Engineer: What is the target?

Analyst: A DUF3019 domain-containing protein from Pseudoalteromonas, possibly just one domain of it.

Engineer: The target sequence is: MKKLLLTLKYTGFMAILAVVNSLNAAESNTSAVQLRVSPKQCTTLEKGQDCYVNLKVSWQTPTKGDFCLNMQQQQLRCWHDQSAGVFEQELIINNPVSINLLDGDKVLQSTAIKYAWLYKNRISKTVRWRMF

The binder is an antibody Fv, starting as: VH: DVQLQESGPSLVKPSQTLSLTCSVTGDSSKKLSLSWIRKFPGNRLEYMGYVFGDGDMEYNPSLKSRISITRDTSKNQYYLDLNSVTTEDTATYYCANLERGYWGQGTLVTVSA VL: DIVLTQSPATLSVTPGNSVSLSCRASQSIFENLHWYQQKSHESPRLLIKAASTLESGIPSRFSGSGSGTDFTLSINSVETEDFGMYFCQQDKKLPYTFGGGTKLEIK

The two are predicted to dock like this:
Amino acid sequence: MKKLLLTLKYTGFMAILAVVNSLNAAESNTSAVQLRVSPKQCTTLEKGQDCYVNLKVSWQTPTKGDFCLNMQQQQLRCWHDQSAGVFEQELIINNPVSINLLDGDKVLQSTAIKYAWLYKNRISKTVRWRMF
Amino acid sequence: DVQLQESGPSLVKPSQTLSLTCSVTGDSSKKLSLSWIRKFPGNRLEYMGYVFGDGDMEYNPSLKSRISITRDTSKNQYYLDLNSVTTEDTATYYCANLERGYWGQGTLVTVSA
Amino acid sequence: DIVLTQSPATLSVTPGNSVSLSCRASQSIFENLHWYQQKSHESPRLLIKAASTLESGIPSRFSGSGSGTDFTLSINSVETEDFGMYFCQQDKKLPYTFGGGTKLEIK
Repeated sequence: MKKLLLTLKYTGFMAILAVVNSLNAAESNTSAVQLRVSPKQCTTLEKGQDCYVNLKVSWQTPTKGDFCLNMQQQQLRCWHDQSAGVFEQELIINNPVSINLLDGDKVLQSTAIKYAWLYKNRISKTVRWRMF
Repeated sequence: DVQLQESGPSLVKPSQTLSLTCSVTGDSSKKLSLSWIRKFPGNRLEYMGYVFGDGDMEYNPSLKSRISITRDTSKNQYYLDLNSVTTEDTATYYCANLERGYWGQGTLVTVSA
Repeated sequence: DIVLTQSPATLSVTPGNSVSLSCRASQSIFENLHWYQQKSHESPRLLIKAASTLESGIPSRFSGSGSGTDFTLSINSVETEDFGMYFCQQDKKLPYTFGGGTKLEIK
């Protein structure tokens, strides 16, 4: 509500253009959905160690709705009747995770936080380490 | 390391407001996400509300009309207000960071005339 | 809200024996289930995260299994310090919820 309504309030003569752009964006809504996530990777010394992430997310949709942010299957936060939102929280991961913006059960956008470790537990003598 | 401690009155009269403080030590971020959770007689646990790292709040819908959670980042303290209490609000109240598994010791609040 | 139903409500066991505690969810929560122990006059202590991952510092006699709606906490060779309350908790969907608990007591 805030950003789109503020745009309409600040750009009176541009309101017609904003409406036209909103109608065009509605036809290609998946390309107009924005999801920005930081960090893009969390690195530990050893595989399986807990990795502390200060998760920062911003999202924007072309139209208002009820949306939720998930990490994998865990619902982190929901918004009612909004077209943009932000989220910040310290979380712990020990594997790669997806960050998903959902409309109900429908994933609108997804990104990943990579999980990497410096020391691979060696069973084979040919393996040194891998970034995951 | 990180420690959480609840404080506030142990006895509250019906219709009054229950007010509790959670003090956090050992956390340099001062933006720890925090849950308020209560345990009723009979051992039922109820998630009451949550303060996200960005300072926004979410409340259990069952309490939404009566609950307020606030944060003072300069003191690293979190506050719970529960309005219009009844004897059914008698419980042990905890503050917790569920992500890291940190829990306060809990404080028993009895609501009685 | 997602209801978590724990059974049995009370479980009496002689130290040295093994037990299993059940938690059932009213809908699929995948592996978003966590197990806590609470002894008398203590705060809850996280035992198992994400259905099966043992928390650091927890004895290996504890283990968790299950996914979807049915979950089990197992304790091999129960020790006297294991008596107390055990709770499951889900974080699949807000508001997060807890099970009603299982009391583990000496037989």

Where does it sit?

Analyst: Mainly on the target's strand residues Q74 to R77 and V86 to I92, with Y52 and loop residues D50 and Q73 alongside. Unprefixed residues are the target's, while H: and L: mark the binder's heavy and light chains, each numbered sequentially. All structures and binding effects here are computed, not measured.

Engineer: H:D56 in CDR-H2 lies against R77 and forms a salt bridge with it. What does H:D56->Y do to the bound state?

Analyst: It is predicted to be strongly destabilised, and the variant has no reliable pose. Tyrosine can stack on arginine, but probably cannot make up for the lost charge pairing.

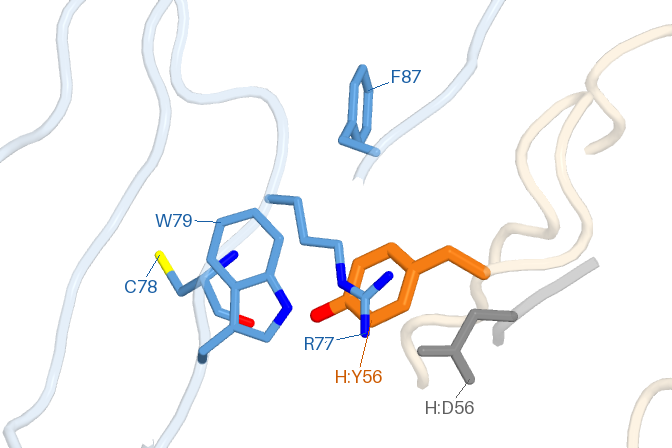
H:D56->Y is overlaid on the reference pose near R77, W79 and F87, with the old side chain gray, the new one orange and target residues blue. Throughout, dashed lines are the polar contacts of just the one model drawn; the discussion ignores those that don't recur across predictions.

Engineer: The starting design remains our reference, the best so far. H:G53, also in CDR-H2, hydrogen-bonds backbone to backbone with E88. Up, down or flat after H:G53->W?

Analyst: Predicted binding is far down, with no dependable placement. Backbone pairing needs a close approach, which a bulky indole may obstruct.

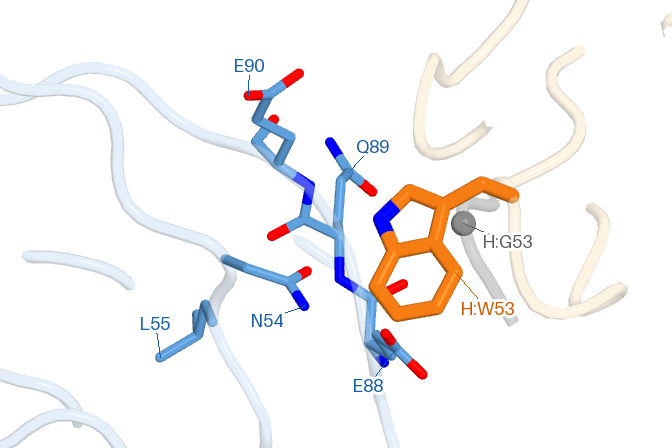
H:G53->W is overlaid on the reference pose near E88, Q89 and E90.

Engineer: H:S33 in CDR-H1 rests against Q89. Does H:S33->I enhance affinity over the reference?

Analyst: No, predicted affinity is greatly diminished and the pose is uncertain. A larger, branched, nonpolar side chain may crowd the glutamine while offering its amide no partner.

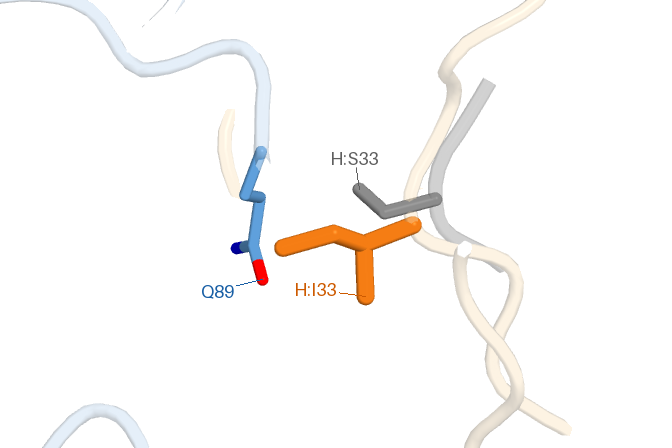
H:S33->I is overlaid on the reference pose beside Q89.

Engineer: H:Y50 in CDR-H2 both contacts and hydrogen-bonds to Q89. Does H:Y50->W hurt or help?

Analyst: It hurts predicted binding badly, leaving no trustworthy pose. Tryptophan is still aromatic, but it is wider and lacks the hydroxyl, so it probably cannot reproduce that bond.

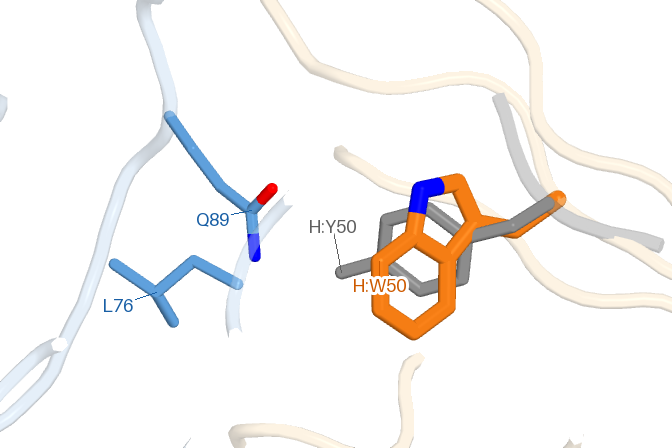
H:Y50->W is overlaid on the reference pose near L76 and Q89.

Engineer: H-bonding and packing both link L:D91 in CDR-L3 to Q74. How does L:D91->T affect binding strength?

Analyst: Predicted strength is about the same, so the reference stays. Threonine still touches Q74 but loses the hydrogen bond, and L:N32 loses contact with Q73. Those interactions seem to contribute little on balance.

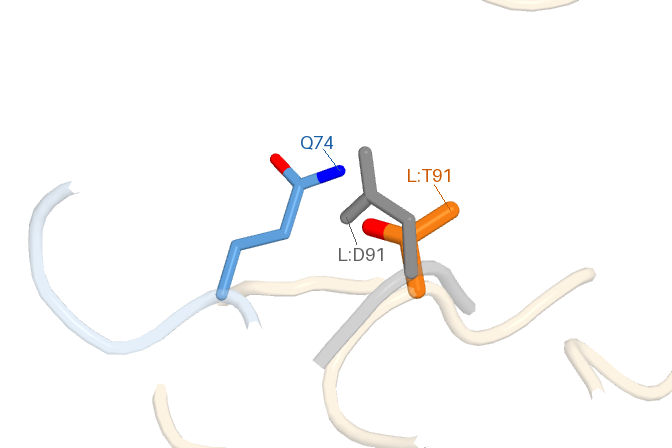
L:D91->T is shown beside Q74.

Engineer: Back to H:D56 and its salt bridge with R77. How would you characterise H:D56->N?

Analyst: Very unfavourable: predicted binding suffers, and no clear pose emerges. Asparagine keeps roughly the same shape without the charge. Together with the tyrosine result, that suggests the negative charge is what matters.

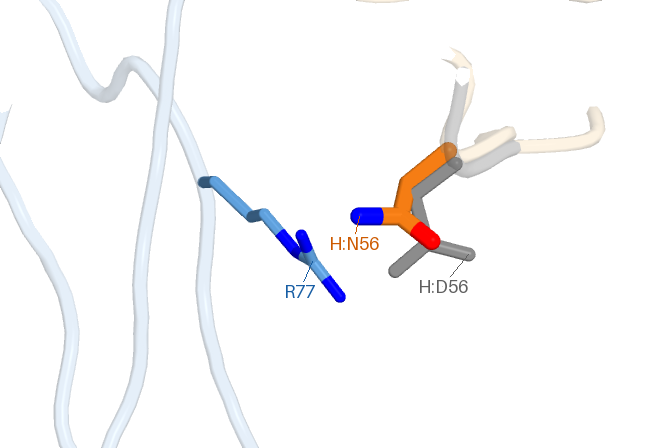
H:D56->N is shown beside R77.

Engineer: H:D54 in the same loop also makes a salt bridge with R77, and it nestles against E88, hydrogen-bonding to its backbone. What happens to the bound state with H:D54->E?

Analyst: It is sharply destabilised in the prediction, and the placement is unreliable. The charge survives, so length is the likely problem. An extra methylene could push the carboxylate out of reach of its partners.

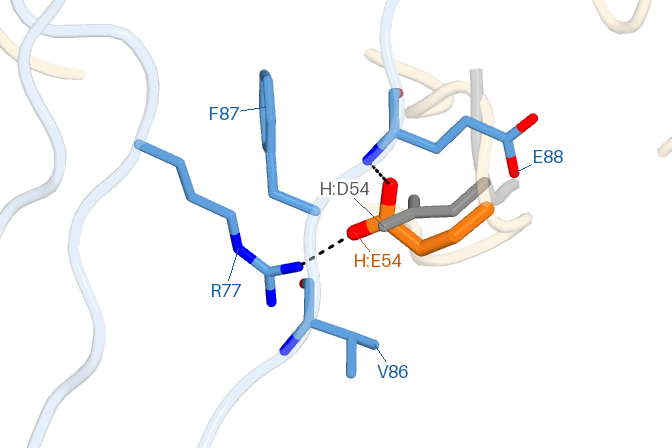
H:D54->E is shown near R77, V86, F87 and E88.

Engineer: H:F52 in CDR-H2 sits against R77 and F87. Is binding up, down or flat after H:F52->Q?

Analyst: Far down, as modelled, without a settled pose. A flexible polar amide probably substitutes poorly for a flat ring meeting an arginine and another aromatic.

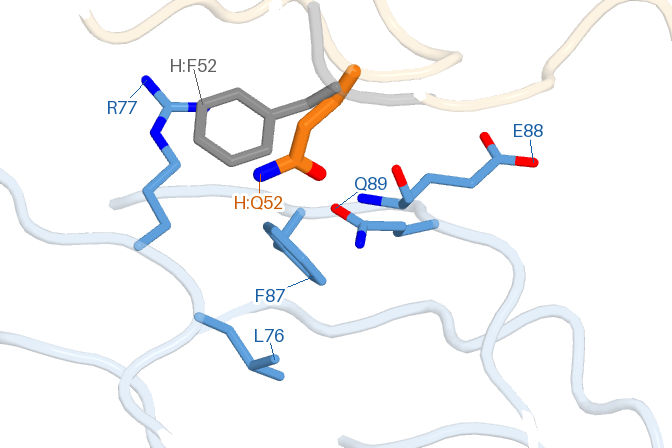
H:F52->Q is overlaid on the reference pose near R77 and F87.

Engineer: At that same contact with R77 and F87, does H:F52->I enhance affinity?

Analyst: No, expected affinity is much diminished, and the pose is again in doubt. Since isoleucine is hydrophobic too, both swaps point to a need for the ring's shape or aromatic character.

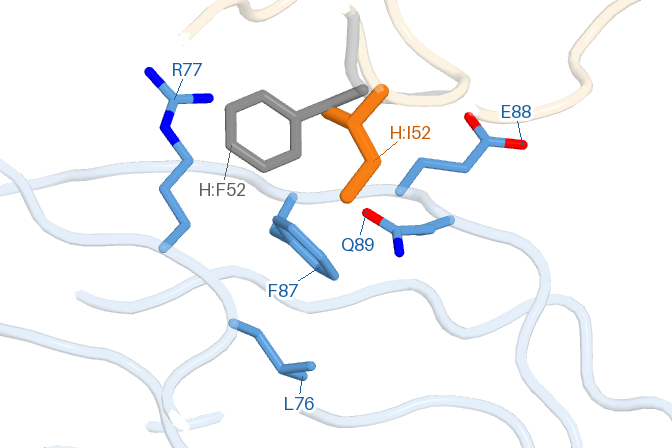
H:F52->I is overlaid on the reference pose near R77 and F87.

Engineer: H:R100 in CDR-H3 lies along Y52 and I92 and forms a salt bridge with E90. Does H:R100->N hurt or help?

Analyst: It hurts heavily in the prediction, which cannot place the binder with confidence. Asparagine gives up both reach and positive charge, and either loss could be responsible.

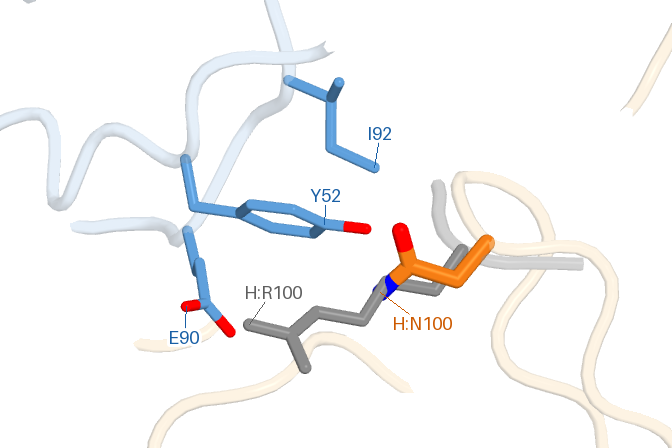
H:R100->N is overlaid on the reference pose near Y52, E90 and I92.

Engineer: L:F30 in CDR-L1 leans on Q73. What is the impact of L:F30->Y on binding strength?

Analyst: Predicted strength increases, and this variant becomes the reference. Tyrosine leans on Q73 just as phenylalanine does, so the contacts don't explain the gain. The hydroxyl may simply suit these polar surroundings.

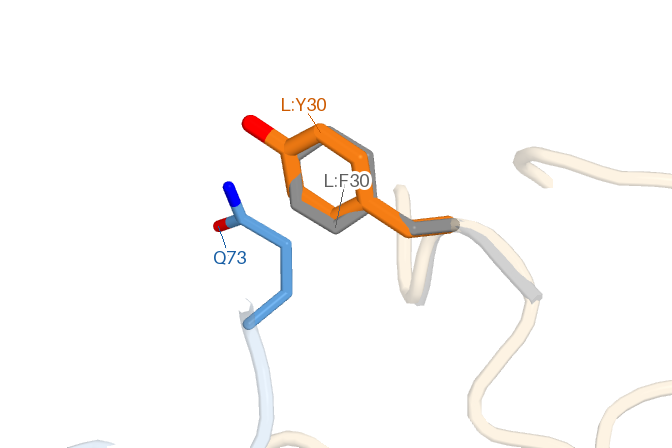
L:F30->Y is shown beside Q73.

Engineer: L:K92 in CDR-L3 touches Q73 and pairs its backbone with that of Q75. With L:Y30 in place, how would you characterise L:K92->N?

Analyst: Strongly unfavourable: modelled binding suffers and the pose becomes doubtful. Asparagine could in principle keep the backbone bond, so the cause may be lost packing from lysine's long chain, or a changed loop shape.

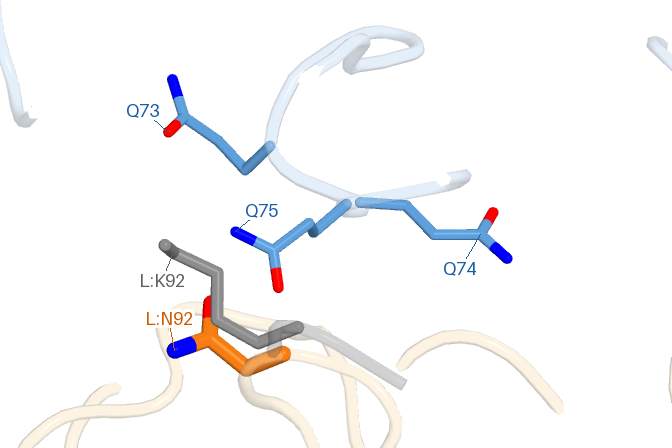
L:K92->N is overlaid on the reference pose near Q73, Q74 and Q75.

Engineer: H:G53 pairs with the E88 backbone in this reference too. What does H:G53->W do to the bound state now?

Analyst: It is again predicted to be severely destabilised, with no credible pose. The light-chain swap apparently does nothing to relieve the likely crowding here.

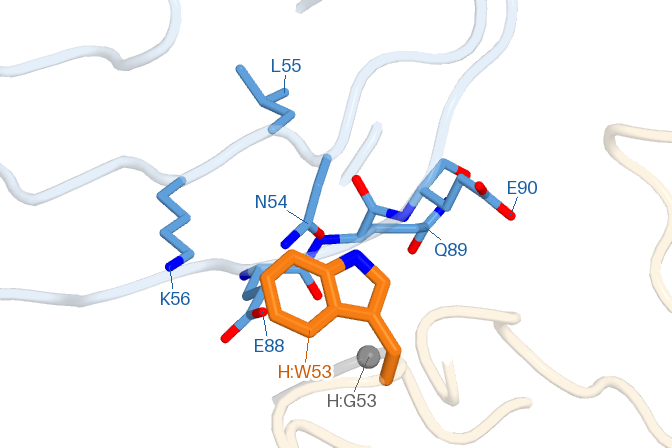
H:G53->W is overlaid on the updated reference pose near K56, E88, Q89 and E90.

Engineer: H:E99 in CDR-H3 hydrogen-bonds to Q89. Up, down or flat after H:E99->L?

Analyst: Predicted binding is up, and the swap joins L:Y30 in the reference. Leucine gives up that bond and settles against E90, L91 and I92. It likely suits the target's nonpolar L91 and I92, and removing an acid near E90 may also help.

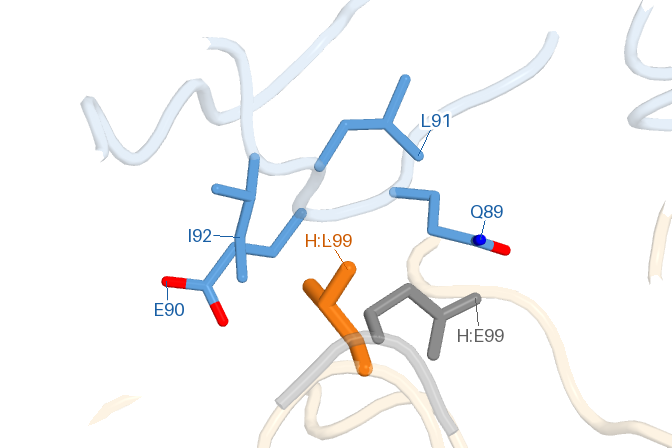
H:E99->L is shown near Q89, E90, L91 and I92.

Engineer: H:E58 in CDR-H2 only grazes C78. Does H:E58->Y enhance affinity over that reference?

Analyst: Yes, predicted affinity is enhanced, and the swap is kept. Yet tyrosine makes no persistent target contact. Elsewhere, L:D91 trades its packing on Q74 for a backbone hydrogen bond to it, and L:L94 loses its packing and backbone bond with Q75. The effect may be indirect, as these shifts don't clearly account for it.

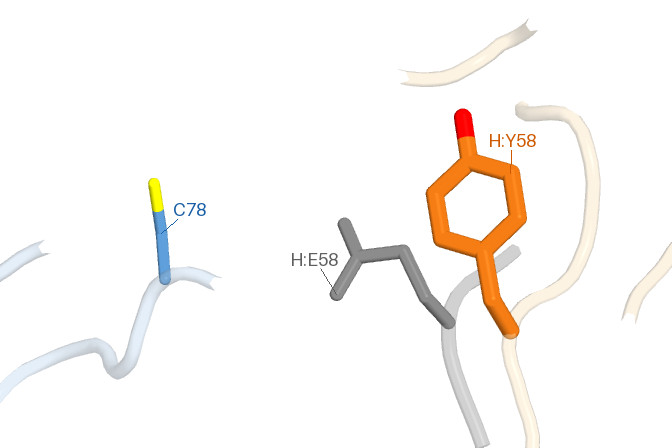
H:E58->Y is shown near C78.

Engineer: Which design is best overall?

Analyst: The one carrying L:F30->Y, H:E99->L and H:E58->Y. Its predicted binding is far better than the starting design's, and its modelled interface is confident. It shows H:K31 in a salt bridge with E88 and H:S33 hydrogen-bonded to Q89.

Its sequence is: VH: DVQLQESGPSLVKPSQTLSLTCSVTGDSSKKLSLSWIRKFPGNRLEYMGYVFGDGDMYYNPSLKSRISITRDTSKNQYYLDLNSVTTEDTATYYCANLLRGYWGQGTLVTVSA VL: DIVLTQSPATLSVTPGNSVSLSCRASQSIYENLHWYQQKSHESPRLLIKAASTLESGIPSRFSGSGSGTDFTLSINSVETEDFGMYFCQQDKKLPYTFGGGTKLEIK

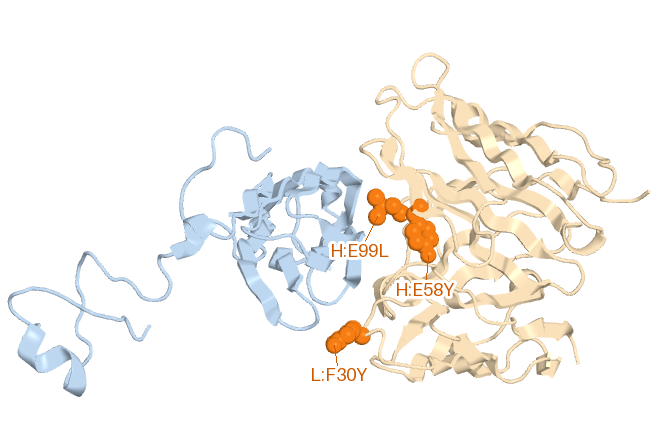
The whole final complex is shown with the target pale blue, the binder pale orange and the side chains that differ from the start as orange spheres.

Engineer: So what does this target want from a binder?

Analyst: The predictions favour a closely fitted CDR-H2: aspartates at H:54 and H:56 for R77, an aromatic ring at H:52 against R77 and F87, and glycine at H:53 along the E88 backbone. Around Q89 they favour small, polar H:S33 and hydrogen-bonding H:Y50. In CDR-H3, they favour long, positive H:R100 for E90 and Y52, with hydrophobic H:L99 against L91 and I92.

On the light chain, L:K92 appears important along Q73 and Q75, while L:91 tolerates threonine. Tyrosine is preferred at L:30 and H:58, for less clear reasons.

They argue against neutralising H:D56, lengthening H:D54, removing the H:F52 ring, shortening H:R100 or L:K92 to asparagine, and adding bulk at H:33, H:50 or H:53.